Mutations in a nanobody designed against an Rhs family protein

The target is an Rhs family protein from Gammaproteobacteria, possibly a single domain of it.

Target sequence: MLKIGIEGADGDPLKGGGGVAKSNSSTMLGQYGVQTASKTIWKGTGKERIDVENPNPGQRPGKLHYQDNKGNKYIYDPKTYSFPDAPKSVNNLLKDTSFEKAIDKGMIQYLGEKK

Starting nanobody, numbered sequentially along the chain: QVQLVESGGGLVQPGGSLRLSCAASGSISSTQLRGWYRQAPGKQRELVAHIYPIGVLKYADSVKGRFTISRDNAKNTVYLQMNSLKPEDTAVYYCNEKTGGLLYLYSGDDDPYNSWGQGTQVTVSS

Every structure and every effect on binding described here is a computational prediction rather than a measurement.

The first candidate carries L105Y in CDR3, which is predicted to be beneficial. The binder's Leu105 offers only a backbone hydrogen bond to target Asp104. In a shifted pose, Tyr105 keeps that bond and also packs against target Ile4, Ile6, Lys101 and Asp104, suggesting that the larger ring reaches surface that leucine leaves uncovered. This candidate becomes the running best.

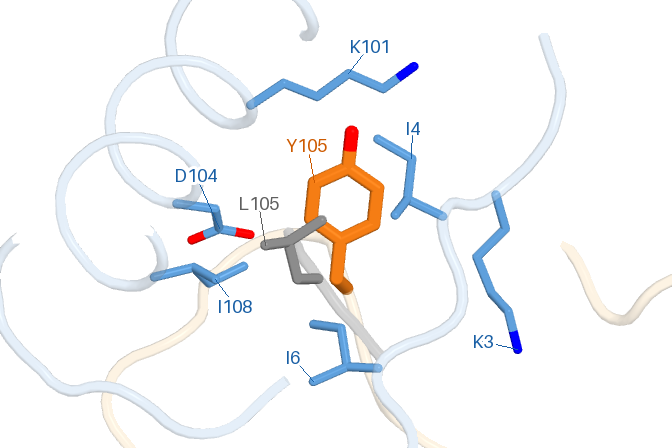
L105Y near target Ile4, Ile6, Lys101 and Asp104, with the old side chain in gray, the new one in orange and target residues in blue. Only one of the repeated predictions is pictured each time, with dashes for its possible hydrogen bonds; the discussion ignores those that don't recur across predictions.

G100I, also in CDR3, is predicted to be strongly deleterious and is dropped. The binder's Gly100 makes a backbone hydrogen bond to target Tyr81, while the isoleucine variant cannot be placed reliably on the target. A branched side chain may not fit so close to the target, or the loop may need glycine's flexibility.

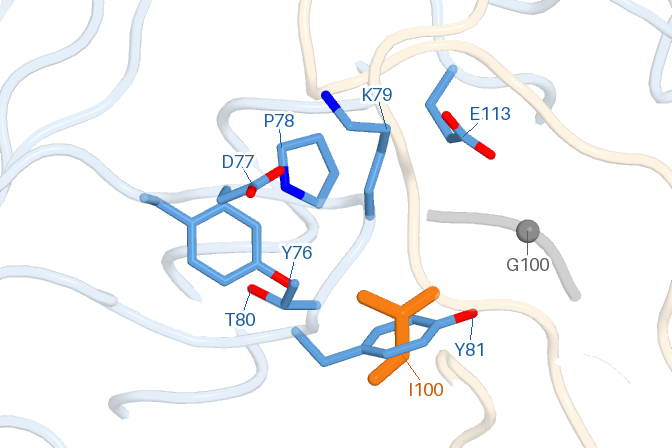
G100I overlaid on the earlier pose, near target Lys79, Thr80 and Tyr81.

Combining L33I, G100M and Y113D is predicted to be highly deleterious. In the running best, Leu33 of CDR1 and Gly100 both contact target Tyr81, and Tyr113 of CDR3 grazes target Gly11 and Asp12. The candidate has no dependable pose. Loss of the glycine is again a plausible cause, but the three mutations cannot be separated, and none is kept.

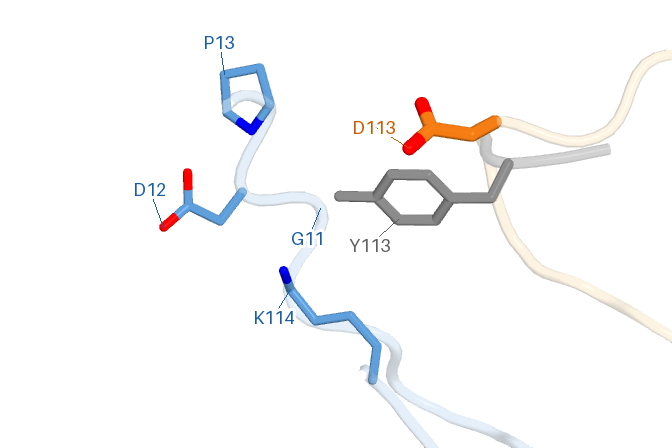
Y113D overlaid on the earlier pose, near target Gly11, Asp12 and Lys114.

For L33R alone, the predicted effect is severely deleterious. Arginine still lies against target Tyr81, as leucine does, but the pose moves and the binder's Tyr105 loses target Ile6 and Lys101. A long, charged side chain seems a poor substitute for compact hydrophobic packing here, and Leu33 stays.

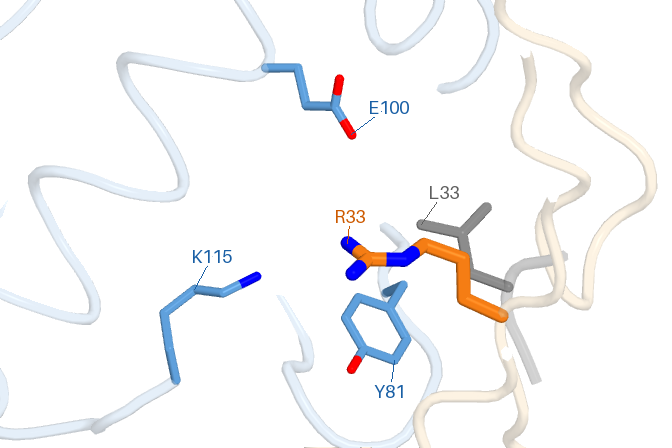
L33R with target Tyr81, Glu100 and Lys115.

The next candidate pairs Q32Y in CDR1 with D111N in CDR3 and is predicted to be strongly deleterious. The binder's Gln32 only brushes target Tyr81, and neither new residue holds a steady contact. As the pose shifts, binder Pro53 gains target Thr80 and binder Tyr104 gains the target's own Tyr32. However, binder Leu102 loses target Asp104 and Ile108, and binder Leu103 loses target Tyr81. This weaker hydrophobic packing by CDR3 may explain the result, and the pair is discarded.

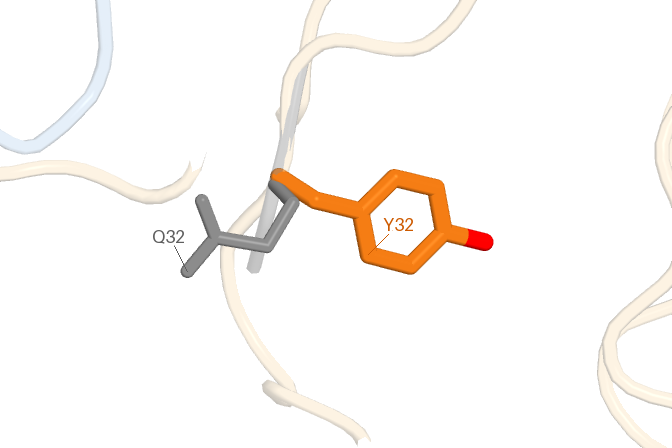
Q32Y, with the old binder overlaid on the new pose and no target residue close enough to draw.

A large deleterious effect is predicted for K98D in CDR3. The binder's Lys98 forms a backbone hydrogen bond with target Tyr81, and with aspartate no reliable complex emerges. Shortening the side chain and reversing its charge may disturb the base of the loop, so lysine is retained.

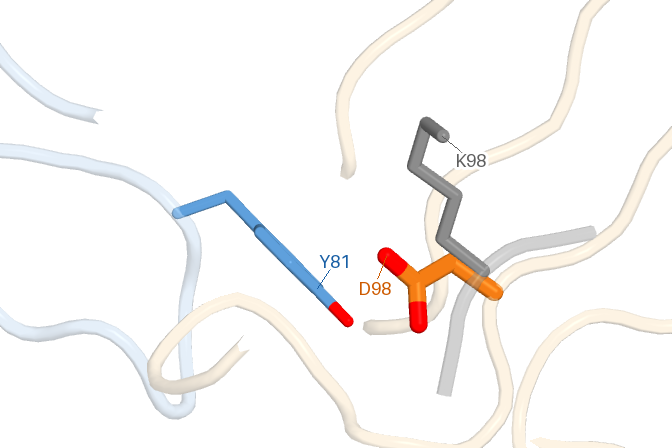
K98D overlaid on the earlier pose, beside target Tyr81.

At the neighboring position, T99I is also predicted to be strongly deleterious. Threonine and isoleucine both make only marginal contact with target Tyr81. The pose nevertheless changes, separating binder Leu102 from target Glu113, binder Leu103 from target Glu100, and binder Tyr105 from target Ile4. The effect appears indirect, perhaps acting through the shape of CDR3, and the mutation is dropped.

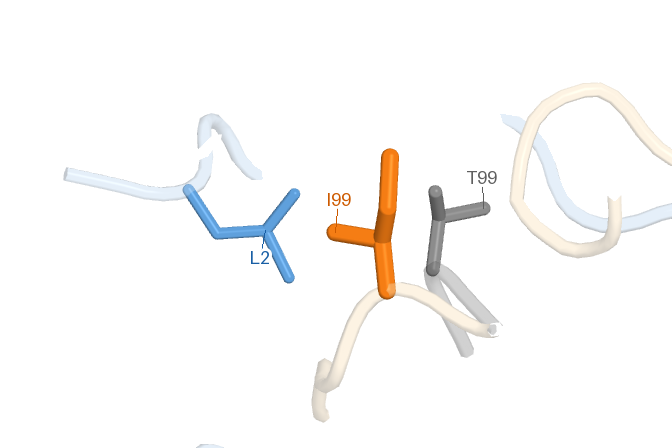
T99I near target Leu2, with the old binder overlaid on the new pose.

V56F in CDR2 is predicted to be neutral. Valine packs against target Asn91 and Lys95, whereas phenylalanine covers Asn92, Leu94 and Lys95. The adjusted pose adds contacts with target Tyr76, Thr80 and Met107, but gives up the hydrogen bonds from binder His50 to target Glu100 and from binder Gly100 to target Tyr81. Gains and losses appear to cancel, and the running best keeps valine.

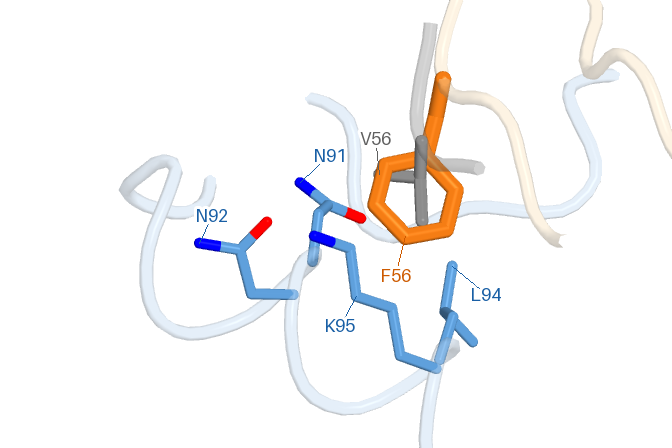
V56F with target Asn91, Asn92, Leu94 and Lys95.

Together, H50R in CDR2 and D111N are predicted to be deleterious. The binder's Arg50 turns histidine's hydrogen bond with target Glu100 into a salt bridge, and Asn111 grazes target Lys114. Although binder Tyr106 gains target Val20 in the shifted pose, binder Val56 loses target Asn91, and binder Lys98 and Gly100 lose their backbone bonds to target Tyr81. The salt bridge apparently does not offset these losses, and neither mutation is carried forward.

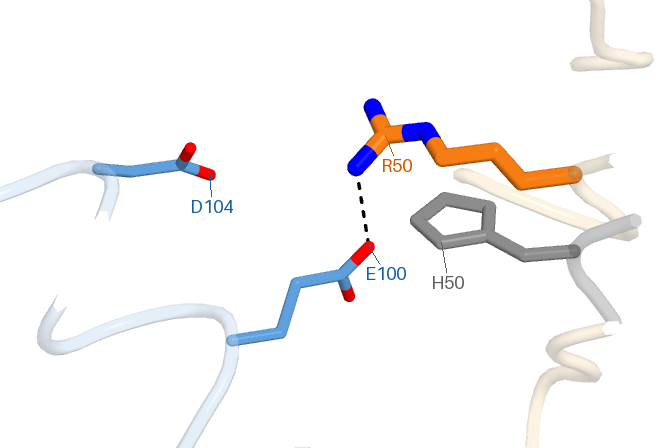
H50R with target Glu100 and Asp104.

Y52D in CDR2 with G100M is predicted to be severely deleterious. The binder's Tyr52 packs against target Tyr81 and Leu94 and hydrogen bonds to target Glu100. Aspartate would remove that ring and bring a negative charge near the glutamate. No trustworthy pose results, but Gly100 is also replaced, so the share due to Y52D is unknown. Both are discarded.

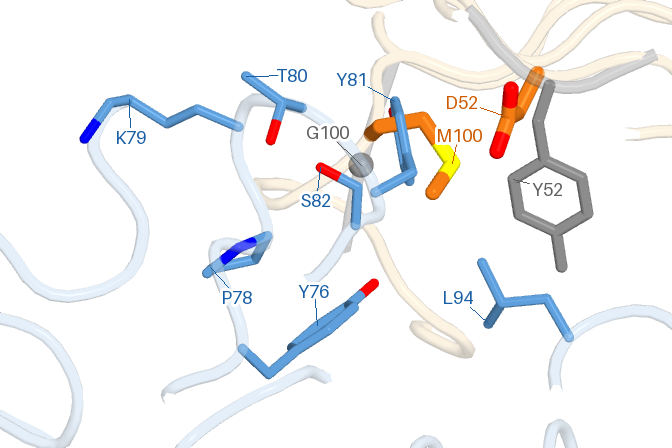
G100M and Y52D overlaid on the earlier pose, near target Thr80, Tyr81 and Leu94.

The CDR3 combination G101D, Y104E and Y105Q is likewise predicted to be highly deleterious. In the running best, Gly101 lightly touches target Tyr81 and Glu113, while Tyr104 and Tyr105 both pack against target Lys101 and make backbone bonds to target Asp104. The candidate finds no convincing pose and is set aside. Removing two rings while adding two acids near acidic target residues is a likely cause, though no single mutation can be blamed.

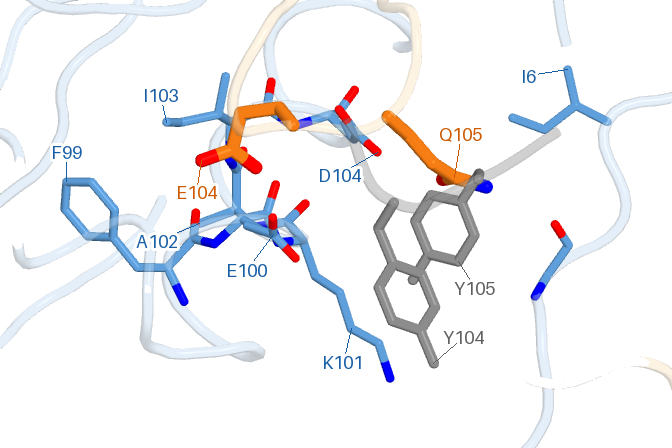
Y105Q and Y104E overlaid on the earlier pose, near target Glu100, Lys101 and Asp104.

D111N with N114D, both in CDR3, is predicted to be beneficial. Neither original residue contacts the target steadily. Afterward, binder Asn111 just reaches target Lys114, binder Asp114 remains out of contact, and the shifted pose takes binder Tyr105 away from target Ile4 and Ile6. These contacts do not explain the gain, which may come from relocating a negative charge within the loop. Both mutations enter the running best.

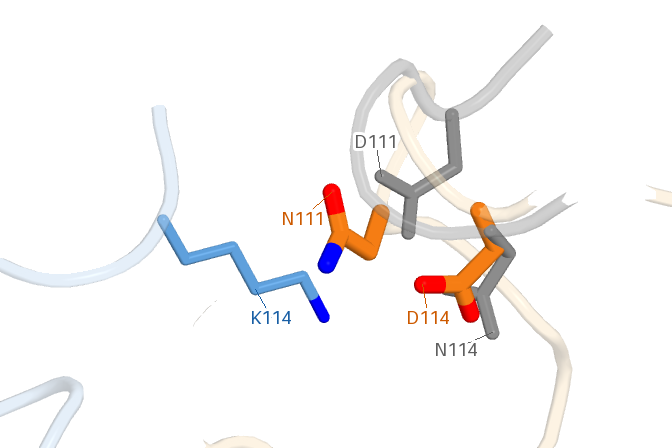
D111N and N114D with target Lys114, the old binder overlaid on the new pose.

On this background, Y106E in CDR3 is predicted to be strongly deleterious. The binder's Tyr106 packs against target Asp104, and glutamate trades this for a salt bridge with target Lys101. In this pose, the bridge may not make up for losing the ring and placing an acid near that aspartate. The running best is unchanged.

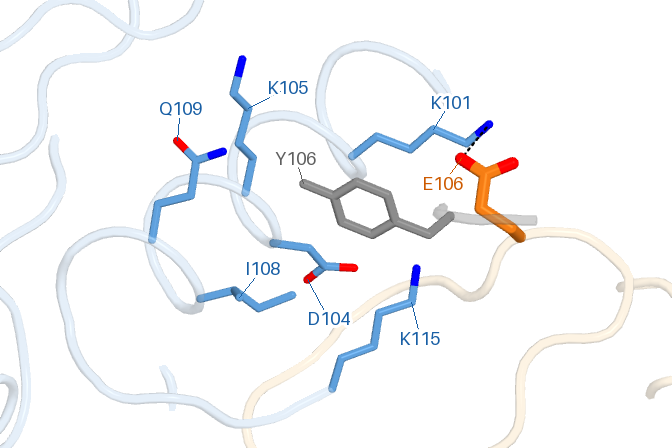
Y106E with target Lys101, Asp104 and Ile108.

When Y106E is joined by I28D and Q32Y in CDR1, the predicted effect is beneficial. The binder's Tyr32 packs against target Lys79, replacing glutamine's faint contact with target Tyr81. Position 28 has no steady contact before or after, and Glu106 now has none either. In the new pose, binder Pro53 moves from target Tyr81 to Thr80, binder Lys58 bonds to the backbone of target Leu94, and a backbone bond to target Tyr81 forms at binder Gly101 as the one at Lys98 disappears. Since Q32Y and Y106E each appear in a deleterious candidate above, their effects seem to depend on context, and no one mutation earns the credit. All three join the running best.

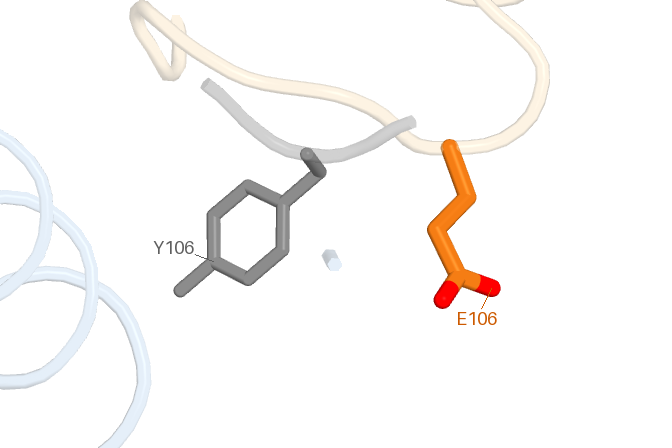
Y106E, with the old binder overlaid on the new pose and no target residue close enough to draw.

Y104M in CDR3 is predicted to be deleterious. The binder's Tyr104 packs against target Thr97, Glu100 and Lys101 and hydrogen bonds to that glutamate. Methionine keeps the backbone bond to target Asp104 and packs against it and Lys101, but loses Thr97 and Glu100. The pose also shifts, breaking the bond from binder Lys58 to target Leu94. Tyrosine's broad ring and hydroxyl probably suit this partly polar surface better, and it is retained.

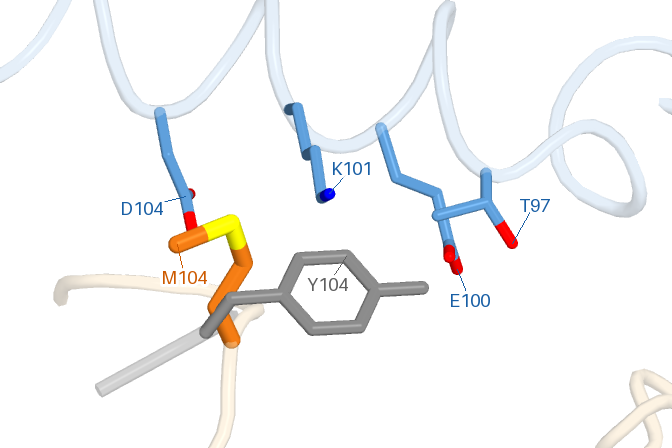
Y104M with target Thr97, Glu100, Lys101 and Asp104.

The best design overall carries I28D, Q32Y, L105Y, Y106E, D111N and N114D. It has a confidently modelled interface and is predicted to be a large improvement on the starting nanobody.

Final sequence: QVQLVESGGGLVQPGGSLRLSCAASGSDSSTYLRGWYRQAPGKQRELVAHIYPIGVLKYADSVKGRFTISRDNAKNTVYLQMNSLKPEDTAVYYCNEKTGGLLYYESGDDNPYDSWGQGTQVTVSS

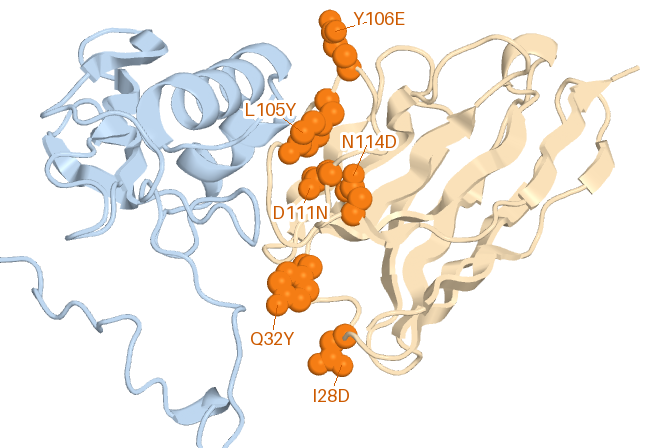
The final complex, with the target in pale blue, the binder in pale orange and side chains that differ from the start as orange spheres.

The predictions favor a binder that surrounds target Tyr81 and lies along the helical surface containing target Glu100 and Asp104. Around Tyr81, they favor hydrophobic Leu33, aromatic Tyr52, long, basic Lys98, and glycines at 100 and 101 that bond through the backbone. Along the helical surface, binder Leu102 and Leu103 supply hydrophobic packing, Tyr52 and Tyr104 hydrogen bond to target Glu100, Lys58 forms a salt bridge with it, and the CDR3 backbone bonds to target Asp104. Tyrosine is preferred to leucine at binder position 105, where it finally rests against target Lys115, while position 56 accepts valine or phenylalanine.

The predictions disfavor bulk at binder position 100, arginine at 33, aspartate at 98, isoleucine at 99 and methionine at 104. They also argue against giving up existing packing or backbone bonds for a new salt bridge. Mutations at the edge of the interface, such as Q32Y and Y106E, are favored only in a particular combination and are best judged by their effect on the whole pose.